The target was translation initiation factor 1A from Candidatus Parvarchaeota.

Target sequence: MTEVPMFRFPRNGEMLGYVTQMLGFGRMYVKCTDDKIRLCQVKGSFSRYLWINEGDIVLVKPWEIEHDKKADVLYKYRKNEWDSLRAKGYLKDNLLNGN

Starting nanobody, numbered sequentially along the chain: QVQLVESGGGLVQAGGSLRLSCAVSGRTSNTFGTGWFRQAPGKEREFVATIDWIGGFTLYADSVKGRFTISRDTAKNMVFLQMNSLKIEDTALYYCAVSSIQNLRKGRNPSAMDYWGQGTQVTVSS

Predicted complex (target, then binder):
């Protein structure tokens, strides 16, 4: 996990999301690219190493149970990675409220 | 269209309790949070408490923490405000309102609300 590839693209069942609100203890609301808002979490051991703020773009994997409502946070994109996400078509302005 | 109907207001002595109800008809997946606001005569409308329809997380104004409890019934599209230990300064017209803003902290501003109810009067006497 700490030795991730230089750039992490979504894979099977994964999607991008925009962090709309931090809830504490590694939990957050994320507006995902399928237009659903999910309650997402980062596992406790990772929360010290993934500093996530409102407005960040994250990679999530929806849970099998409550797929439309919950997801795990897998990766946080740094702002210098956003242009690559846009160029590849993964990040669109409507996820950022049309900006 | 989202419509909001408050009920449960009334006259109560200081130290007493009331429970307000807000029926939220026409709620959609874009309805993120429902909150309570209040307006005393001559004052601006102020935030009281809010709850979201996703995980049920809540925020309270400092002036009501520990005394008021917001809750919801998702199946009935209802939001409630249990008001305990009421003070004279709690006297106000209480409104429920909904916001599509997907952050409860940002949804505390009255200007962030998309729809408002008509209000229910709460009067606290000494």
């Amino acid at each position: 996990m700490t030795e991730v590839p230089m750039f992490r693209f979504p894979r099977n069942g994964e999607m991008l999301g925009y962090v709309t609100q931090m809830l504490g203890f590694g939990r957050m609301y994320v507006k995902c690219t399928d237009d659903k808002i999910r309650l997402c979490q980062v596992k406790g051991s990772f929360s010290r190493y993934l500093w996530i703020n409102e407005g960040d773009i994250v990679l999530v994997k929806p849970w099998e149970i409550e797929h439309d409502k919950k997801a795990d946070v897998l990766y946080k994109y740094r702002k210098n990675e956003w242009d690559s996400l846009r160029a590849k078509g993964y990040l669109k302005d409507n996820l950022l409220n049309g900006n | 269209q989202v419509q909001l109907v408050e009920s449960g207001g009334g006259l109560v002595q200081a130290g007493g309790s009331l429970r307000l109800s807000c029926a939220v008809s026409g709620r959609t997946s874009n309805t993120f949070g429902t909150g309570w606001f209040r307006q005393a005569p001559g004052k601006e409308r102020e935030f009281v408490a809010t709850i979201d329809w996703i995980g049920g997380f809540t925020l309270y104004a400092d002036s009501v923490k520990g005394r008021f409890t917001i809750s919801r019934d998702t199946a009935k599209n209802m939001v409630f405000l249990q008001m305990n230990s009421l003070k004279i300064e709690d006297t106000a017209l209480y409104y429920c309102a909904v916001s599509s803003i997907q952050n409860l902290r940002k949804g505390r501003n009255p200007s962030a609300m998309d729809y408002w109810g008509q209000g229910t009067q709460v009067t606290v006497s000494s």

All structures and binding outcomes described here are predictions, with no experimental measurement behind them.

The first step changed binder Ile54 to Leu and Phe57 to Tyr in CDR2, and Asn103 to Leu in CDR3. Both CDR2 residues had rested against target Tyr29, while Asn103 had hydrogen-bonded to the target's Thr20 backbone and Glu54. The variant was predicted to bind far worse than the starting design, with no reliable placement on the target. Leucine's side chain cannot form hydrogen bonds, a possible cause, although no edit was isolated.

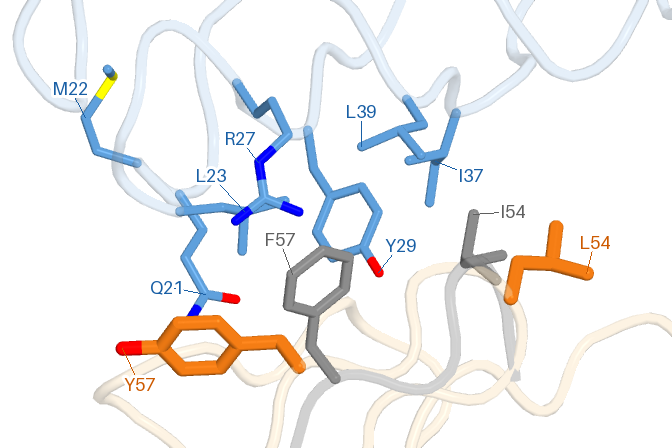
Ile54 to Leu and Phe57 to Tyr on the earlier pose, with old side chains gray, new ones orange, and target residues, including Leu23 and Tyr29, blue. Only one of the repeated predictions is pictured each time, with dashes for its possible hydrogen bonds; a bond that most other predictions lack is treated as absent in the text.

Next came Asp52 to Arg in CDR2, with Leu104 to Trp and Arg105 to Ser in CDR3. The original residues had hydrogen-bonded to target Tyr29, Gln21 and Met22, respectively, and Arg105 had formed a salt bridge with target Glu54. This combination greatly underperformed the start in silico. No dependable complex emerged, perhaps because polar partners were lost while bulk was added.

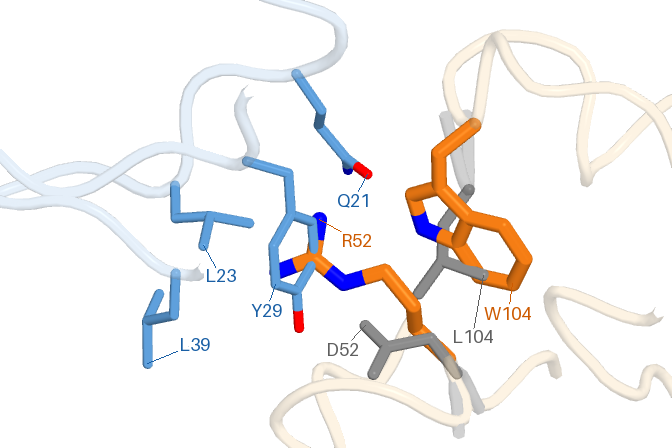
Asp52 to Arg and Leu104 to Trp, overlaid near target Gln21 and Tyr29.

The third step changed Ile54 to Met and Phe57 to Trp, where the binder covered target Leu23 and Tyr29. Predicted binding was much worse, and the pose uncertain. Both replacements were hydrophobic, suggesting that this patch also demanded a particular shape.

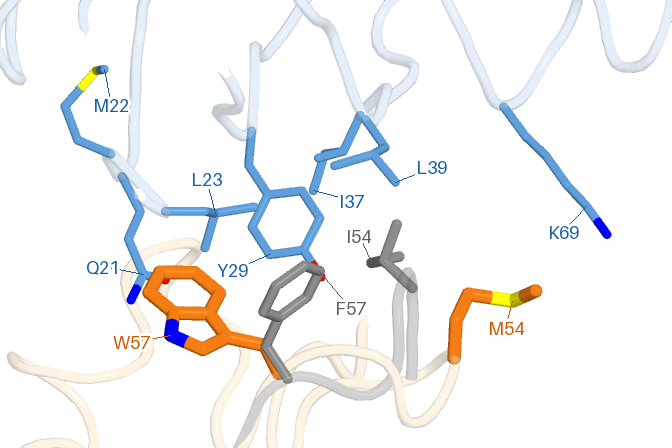
Phe57 to Trp and Ile54 to Met, overlaid near target Leu23 and Tyr29.

Leu104 to Arg altered a residue whose backbone had hydrogen-bonded to target Gln21. It fell far short of the start in silico and could not be placed reliably. A backbone bond did not explain this sensitivity, though a long, charged side chain may have been hard to accommodate.

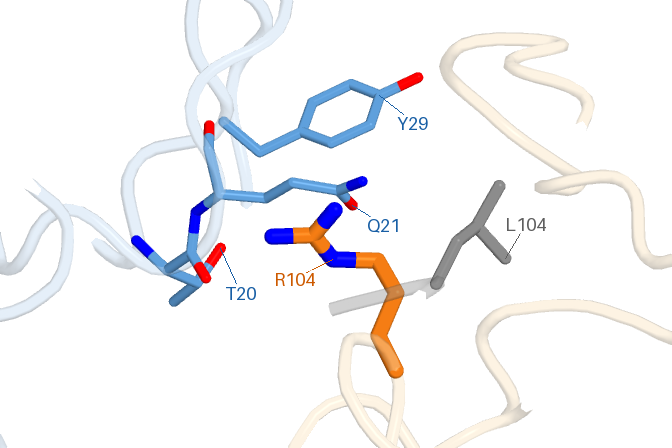
Leu104 to Arg, overlaid beside target Thr20, Gln21 and Tyr29.

In CDR3, Gln102 to His replaced a residue that lay against target Thr20 and Ile37 and bonded to Thr20 through its backbone. Predicted binding was essentially unchanged, so the starting design remained the current lead. Histidine kept those contacts and touched target Asn99, while binder Phe57 reached target Leu39. The additions apparently counted for little.

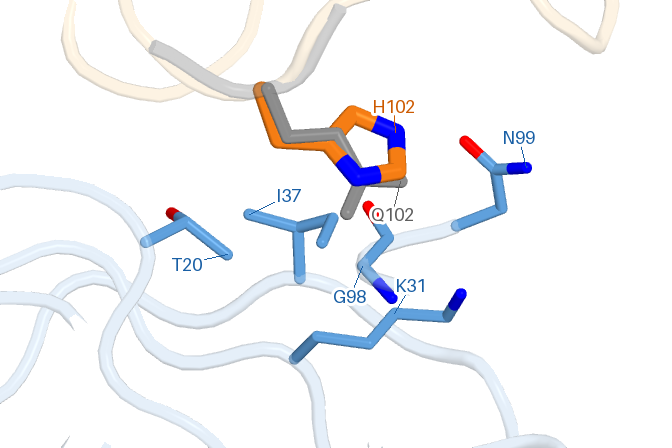
Gln102 to His among target Thr20, Ile37 and Asn99.

The sixth step paired Gln102 to His with Phe57 to Tyr, altering the ring that lay on target Leu23 and Tyr29. The pair outperformed the start in silico and became the current lead. Tyr57 kept those contacts and added target Leu39, binder Ile54 reached target Ile37, and binder Lys106 formed a salt bridge with target Glu54. Since histidine alone had been neutral, tyrosine probably supplied the gain, at least alongside His102. Its hydroxyl added polarity while preserving the ring's shape, but the Leu39 contact, also seen in the previous step, was not a sufficient explanation.

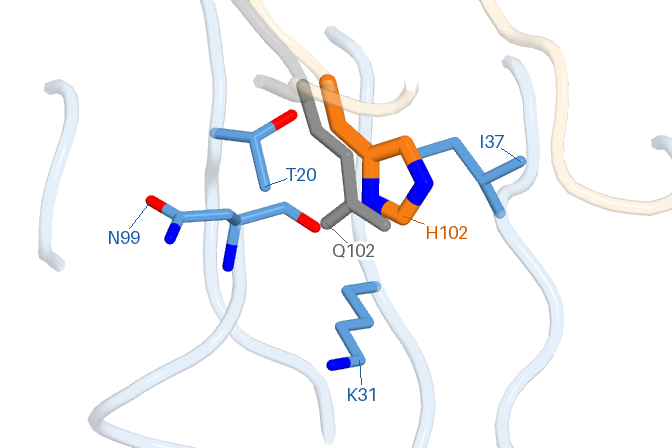
Gln102 to His beside target Thr20, Lys31 and Ile37.

On this background, Asp52 to Gln changed a hydrogen-bonding partner of target Tyr29. The variant was predicted to bind much worse than the current lead and lacked a convincing pose. The bond to the tyrosine may have required aspartate's short reach or its charge.

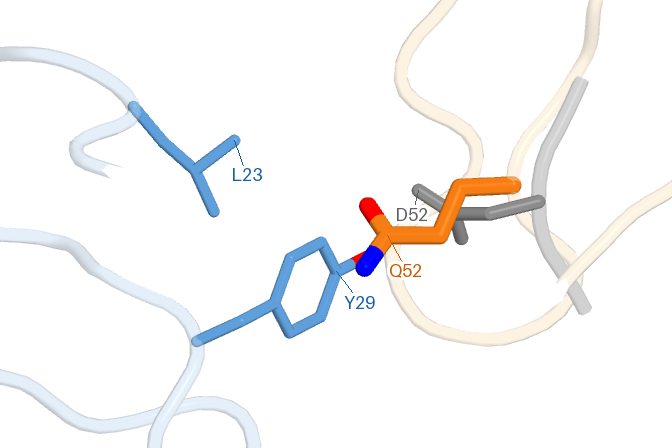
Asp52 to Gln, overlaid near target Leu23 and Tyr29.

Gly56 to Leu, Tyr57 to Asn and Asn103 to Gly followed together. On the target, Gly56 had grazed Tyr29, Tyr57 had covered Leu23, Tyr29 and Leu39, and Asn103 had bonded to Thr20 and Glu54. The variant underperformed heavily in silico, leaving its contacts uncertain. Lost aromatic packing and lost hydrogen bonds could both have contributed.

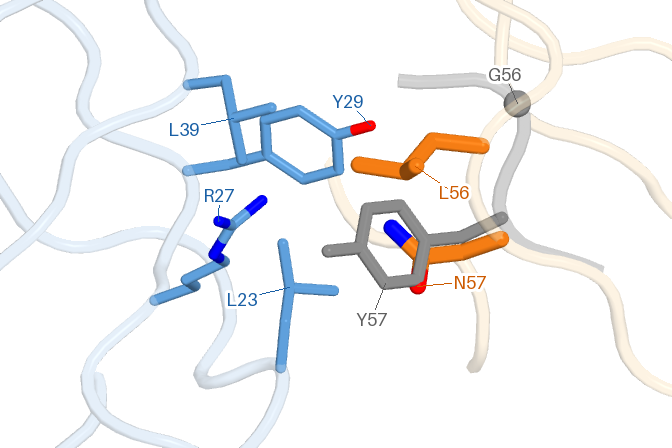
Tyr57 to Asn and Gly56 to Leu, overlaid near target Leu23, Tyr29 and Leu39.

The ninth step made only Asn103 to Trp, at the polar contact with target Thr20, Gln21 and Glu54. Modelled binding was far worse, with no trustworthy pose. A bulky indole probably could not reproduce the small amide's hydrogen bonds.

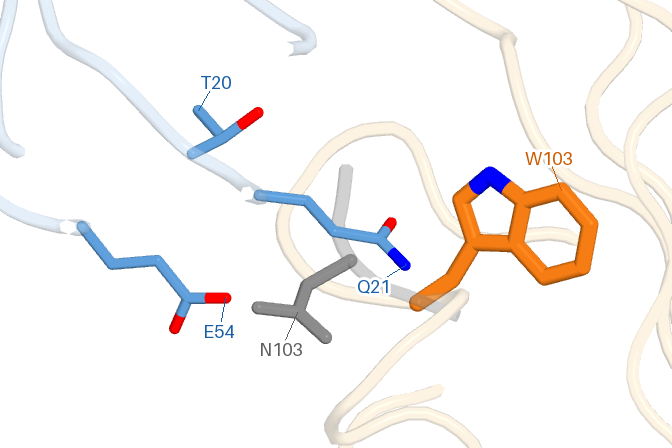
Asn103 to Trp beside target Thr20, Gln21 and Glu54.

His102 to Phe then exchanged the ring lying against target Thr20 and Ile37. This edit sharply underperformed the current lead in silico and left the placement unresolved. Since glutamine and histidine were both tolerated, the position seemed to need polarity more than aromaticity.

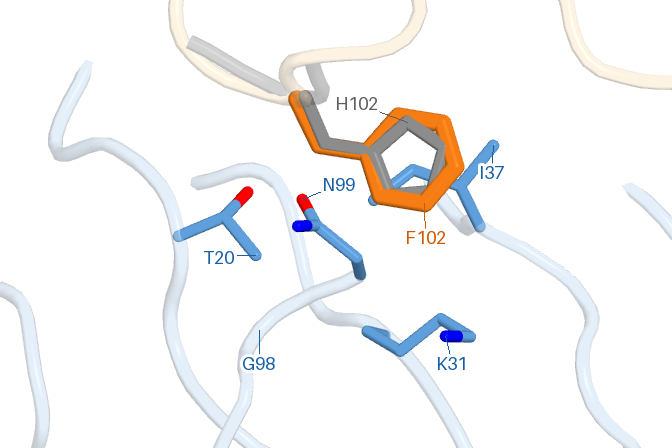
His102 to Phe among target Thr20, Lys31 and Ile37.

The eleventh step changed Ser29 to Asp, Phe32 to Leu and Gly33 to Ala in CDR1. Only Phe32 had made steady contact, with target Tyr29 and Ile37. The variant was predicted to bind better, and all three edits were carried forward. Asp29 formed salt bridges with target Lys36 and Lys69 and a backbone-to-backbone hydrogen bond with target Ile37, although it sat near the like-charged target Asp68. Leu32 retained the Tyr29 contact, and Ala33 made no lasting contact. Elsewhere, binder Asn30 bonded to target Asp35, binder Gly55 lost its bond to target Tyr29, and binder Arg27 approached the similarly positive target Lys69. The loop may have settled against the target strand, but this step could not apportion the credit.

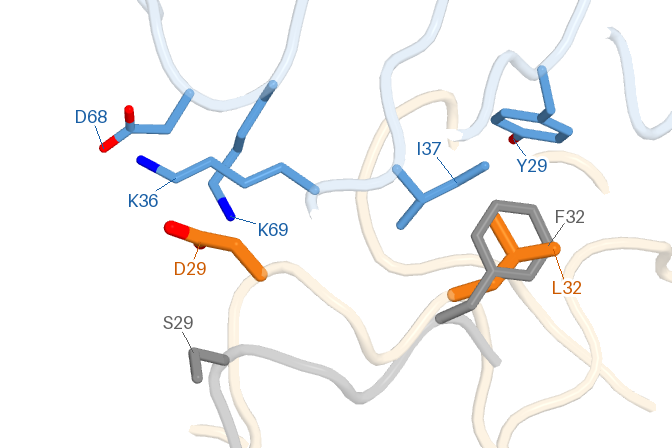
Ser29 to Asp and Phe32 to Leu near target Tyr29, Lys36 and Ile37, with the old binder laid onto the new pose.

Ile54 to Leu, His102 to Met and Leu104 to Gln came next. On the target, Ile54 had touched Tyr29, Ile37, Leu39 and Lys69, His102 had met Thr20, Lys31, Ile37 and Asn99, and Leu104 had bonded to Gln21. Predicted binding fell far below that of the current lead. No clear pose remained, possibly because packing was disturbed in two loops at once.

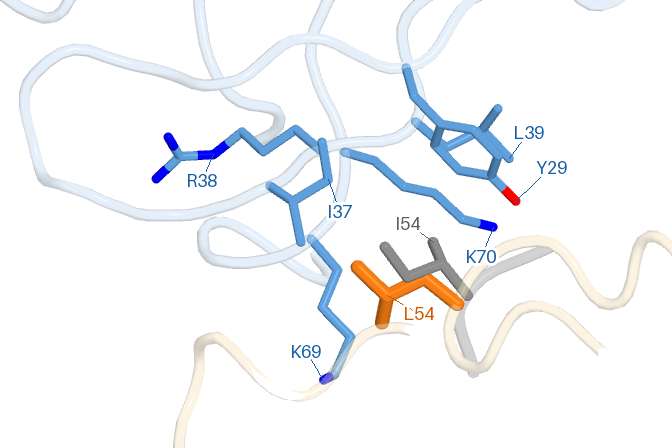
Ile54 to Leu, overlaid among target Ile37, Leu39 and Lys69.

Leu32 to Ile altered a side chain resting on target Tyr29. In silico, it underperformed by a wide margin and gave no reliable complex. Both phenylalanine and leucine had been accommodated, so isoleucine's branching next to the backbone may have distorted the loop.

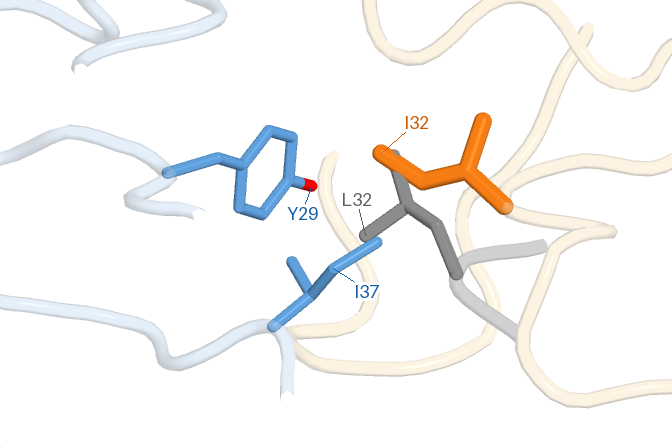
Leu32 to Ile beside target Tyr29 and Ile37.

Asp29 to Ser restored the original residue, removing the charge that had paired with target Lys36 and Lys69 near target Asp68. The reversion was predicted to bind better and became the current lead. Serine kept the Lys36 packing and the backbone bond to target Ile37. Binder Leu32, Leu104 and Arg105 gained contacts with target Ile37, Tyr29 and Gln21, respectively, while binder Ile54 left Tyr29 and binder Arg27 no longer lay near Lys69. Relief of charge repulsion may have outweighed the lost salt bridges. The earlier CDR1 gain thus probably came from Leu32, Ala33 or both.

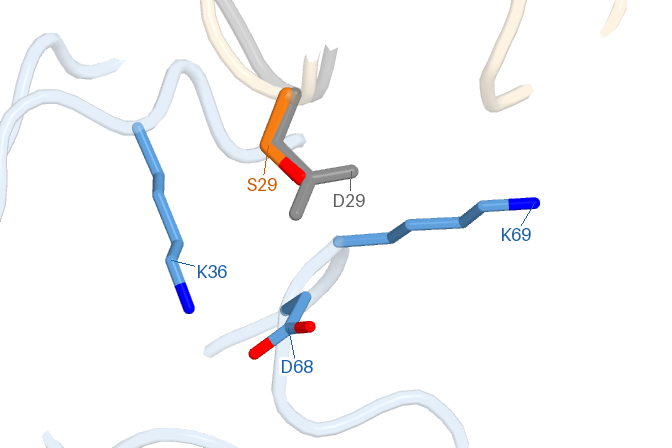
Asp29 to Ser beside target Lys36, Asp68 and Lys69.

The fifteenth step combined Leu32 to Ser, Ile54 to Leu and Ile101 to Leu. On the target, Leu32 had touched Tyr29 and Ile37, Ile54 had nestled among Ile37, Arg38, Leu39, Lys69 and Lys70, and Ile101 had brushed Asn99. Much worse binding was predicted, without a settled pose. Serine's loss of hydrophobic surface was one plausible cause. Every variant containing Leu54 had also fared poorly, though that edit was never made alone.

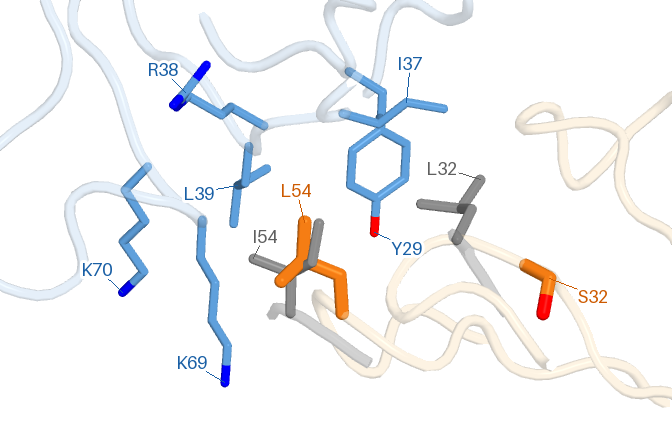
Ile54 to Leu and Leu32 to Ser near target Tyr29, Ile37 and Leu39.

Ile101 to Arg changed a CDR3 residue that had only skimmed target Asn99. The variant greatly underperformed the current lead in silico and had no credible placement. So slight a contact did not explain the loss; isoleucine may instead have supported the loop's own shape.

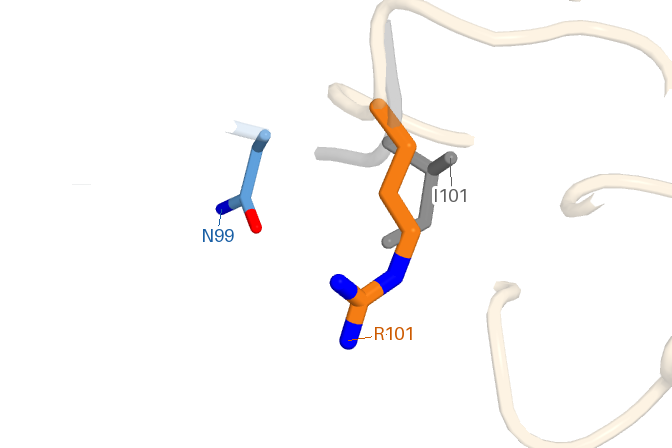
Ile101 to Arg, overlaid beside target Asn99.

Another step introduced Asp52 to Asn, Tyr57 to Ile and Asn103 to His. Their target partners had been Tyr29 for Asp52, Leu23 and Leu39 for Tyr57, and Thr20 and Gln21 for Asn103. Computed binding was far worse, and the new contacts were uncertain. Altered hydrogen bonding or removal of the tyrosine ring could have been responsible.

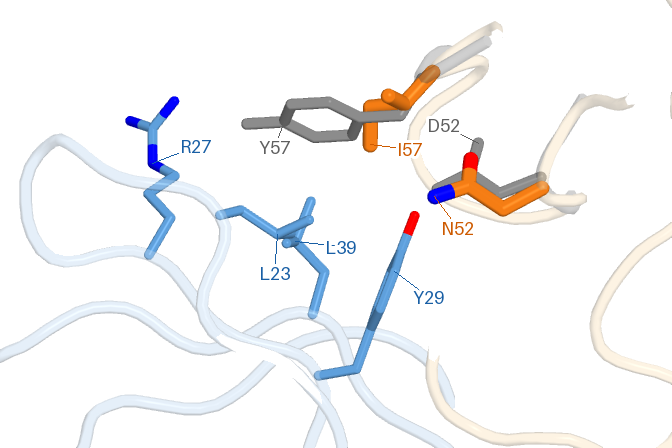
Tyr57 to Ile and Asp52 to Asn, overlaid near target Leu23, Tyr29 and Leu39.

Asp52 to Glu and Leu104 to Phe enlarged two residues that both lay against target Tyr29. The pair was predicted to bind much worse than the current lead, with no well-defined pose. Charge and hydrophobicity were preserved, which pointed to crowding as a possible cause.

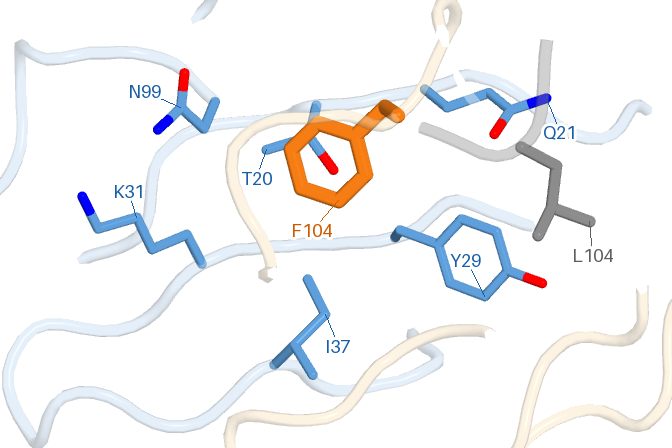
Leu104 to Phe, overlaid near target Thr20, Gln21 and Tyr29.

The best design overall came from the fourteenth step and was predicted to bind far better than the start, through a confidently modelled interface. It carried Phe32 to Leu, Gly33 to Ala, Phe57 to Tyr and Gln102 to His.

Final sequence: QVQLVESGGGLVQAGGSLRLSCAVSGRTSNTLATGWFRQAPGKEREFVATIDWIGGYTLYADSVKGRFTISRDTAKNMVFLQMNSLKIEDTALYYCAVSSIHNLRKGRNPSAMDYWGQGTQVTVSS

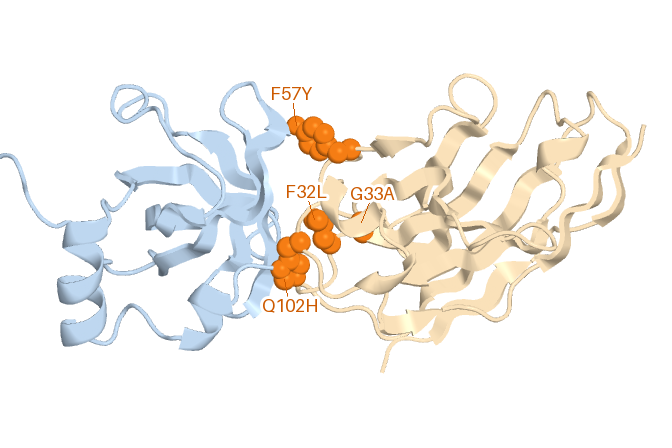
The final complex, with the target pale blue, the binder pale orange, and side chains that differ from the start as orange spheres.

Taken together, the predictions favored close-fitting side chains over the target's Leu23, Tyr29, Ile37 and Leu39: leucine at binder position 32, accompanied by Ala33, isoleucine at 54 and tyrosine at 57, with a short aspartate at 52 bonding to Tyr29. Along target Thr20 and Gln21, they favored the binder's polar His102 and Asn103, flanked by aliphatic Ile101 and Leu104, with Lys106 pairing with target Glu54. In CDR1, neutral Ser29 and Asn30 supplied hydrogen bonds to the target strand.

The predictions disfavored arginine at binder position 101 or 104, phenylalanine at 102, tryptophan at 103, glutamine at 52 and isoleucine at 32. They also preferred serine to aspartate at 29, where forming salt bridges meant accepting a like charge nearby.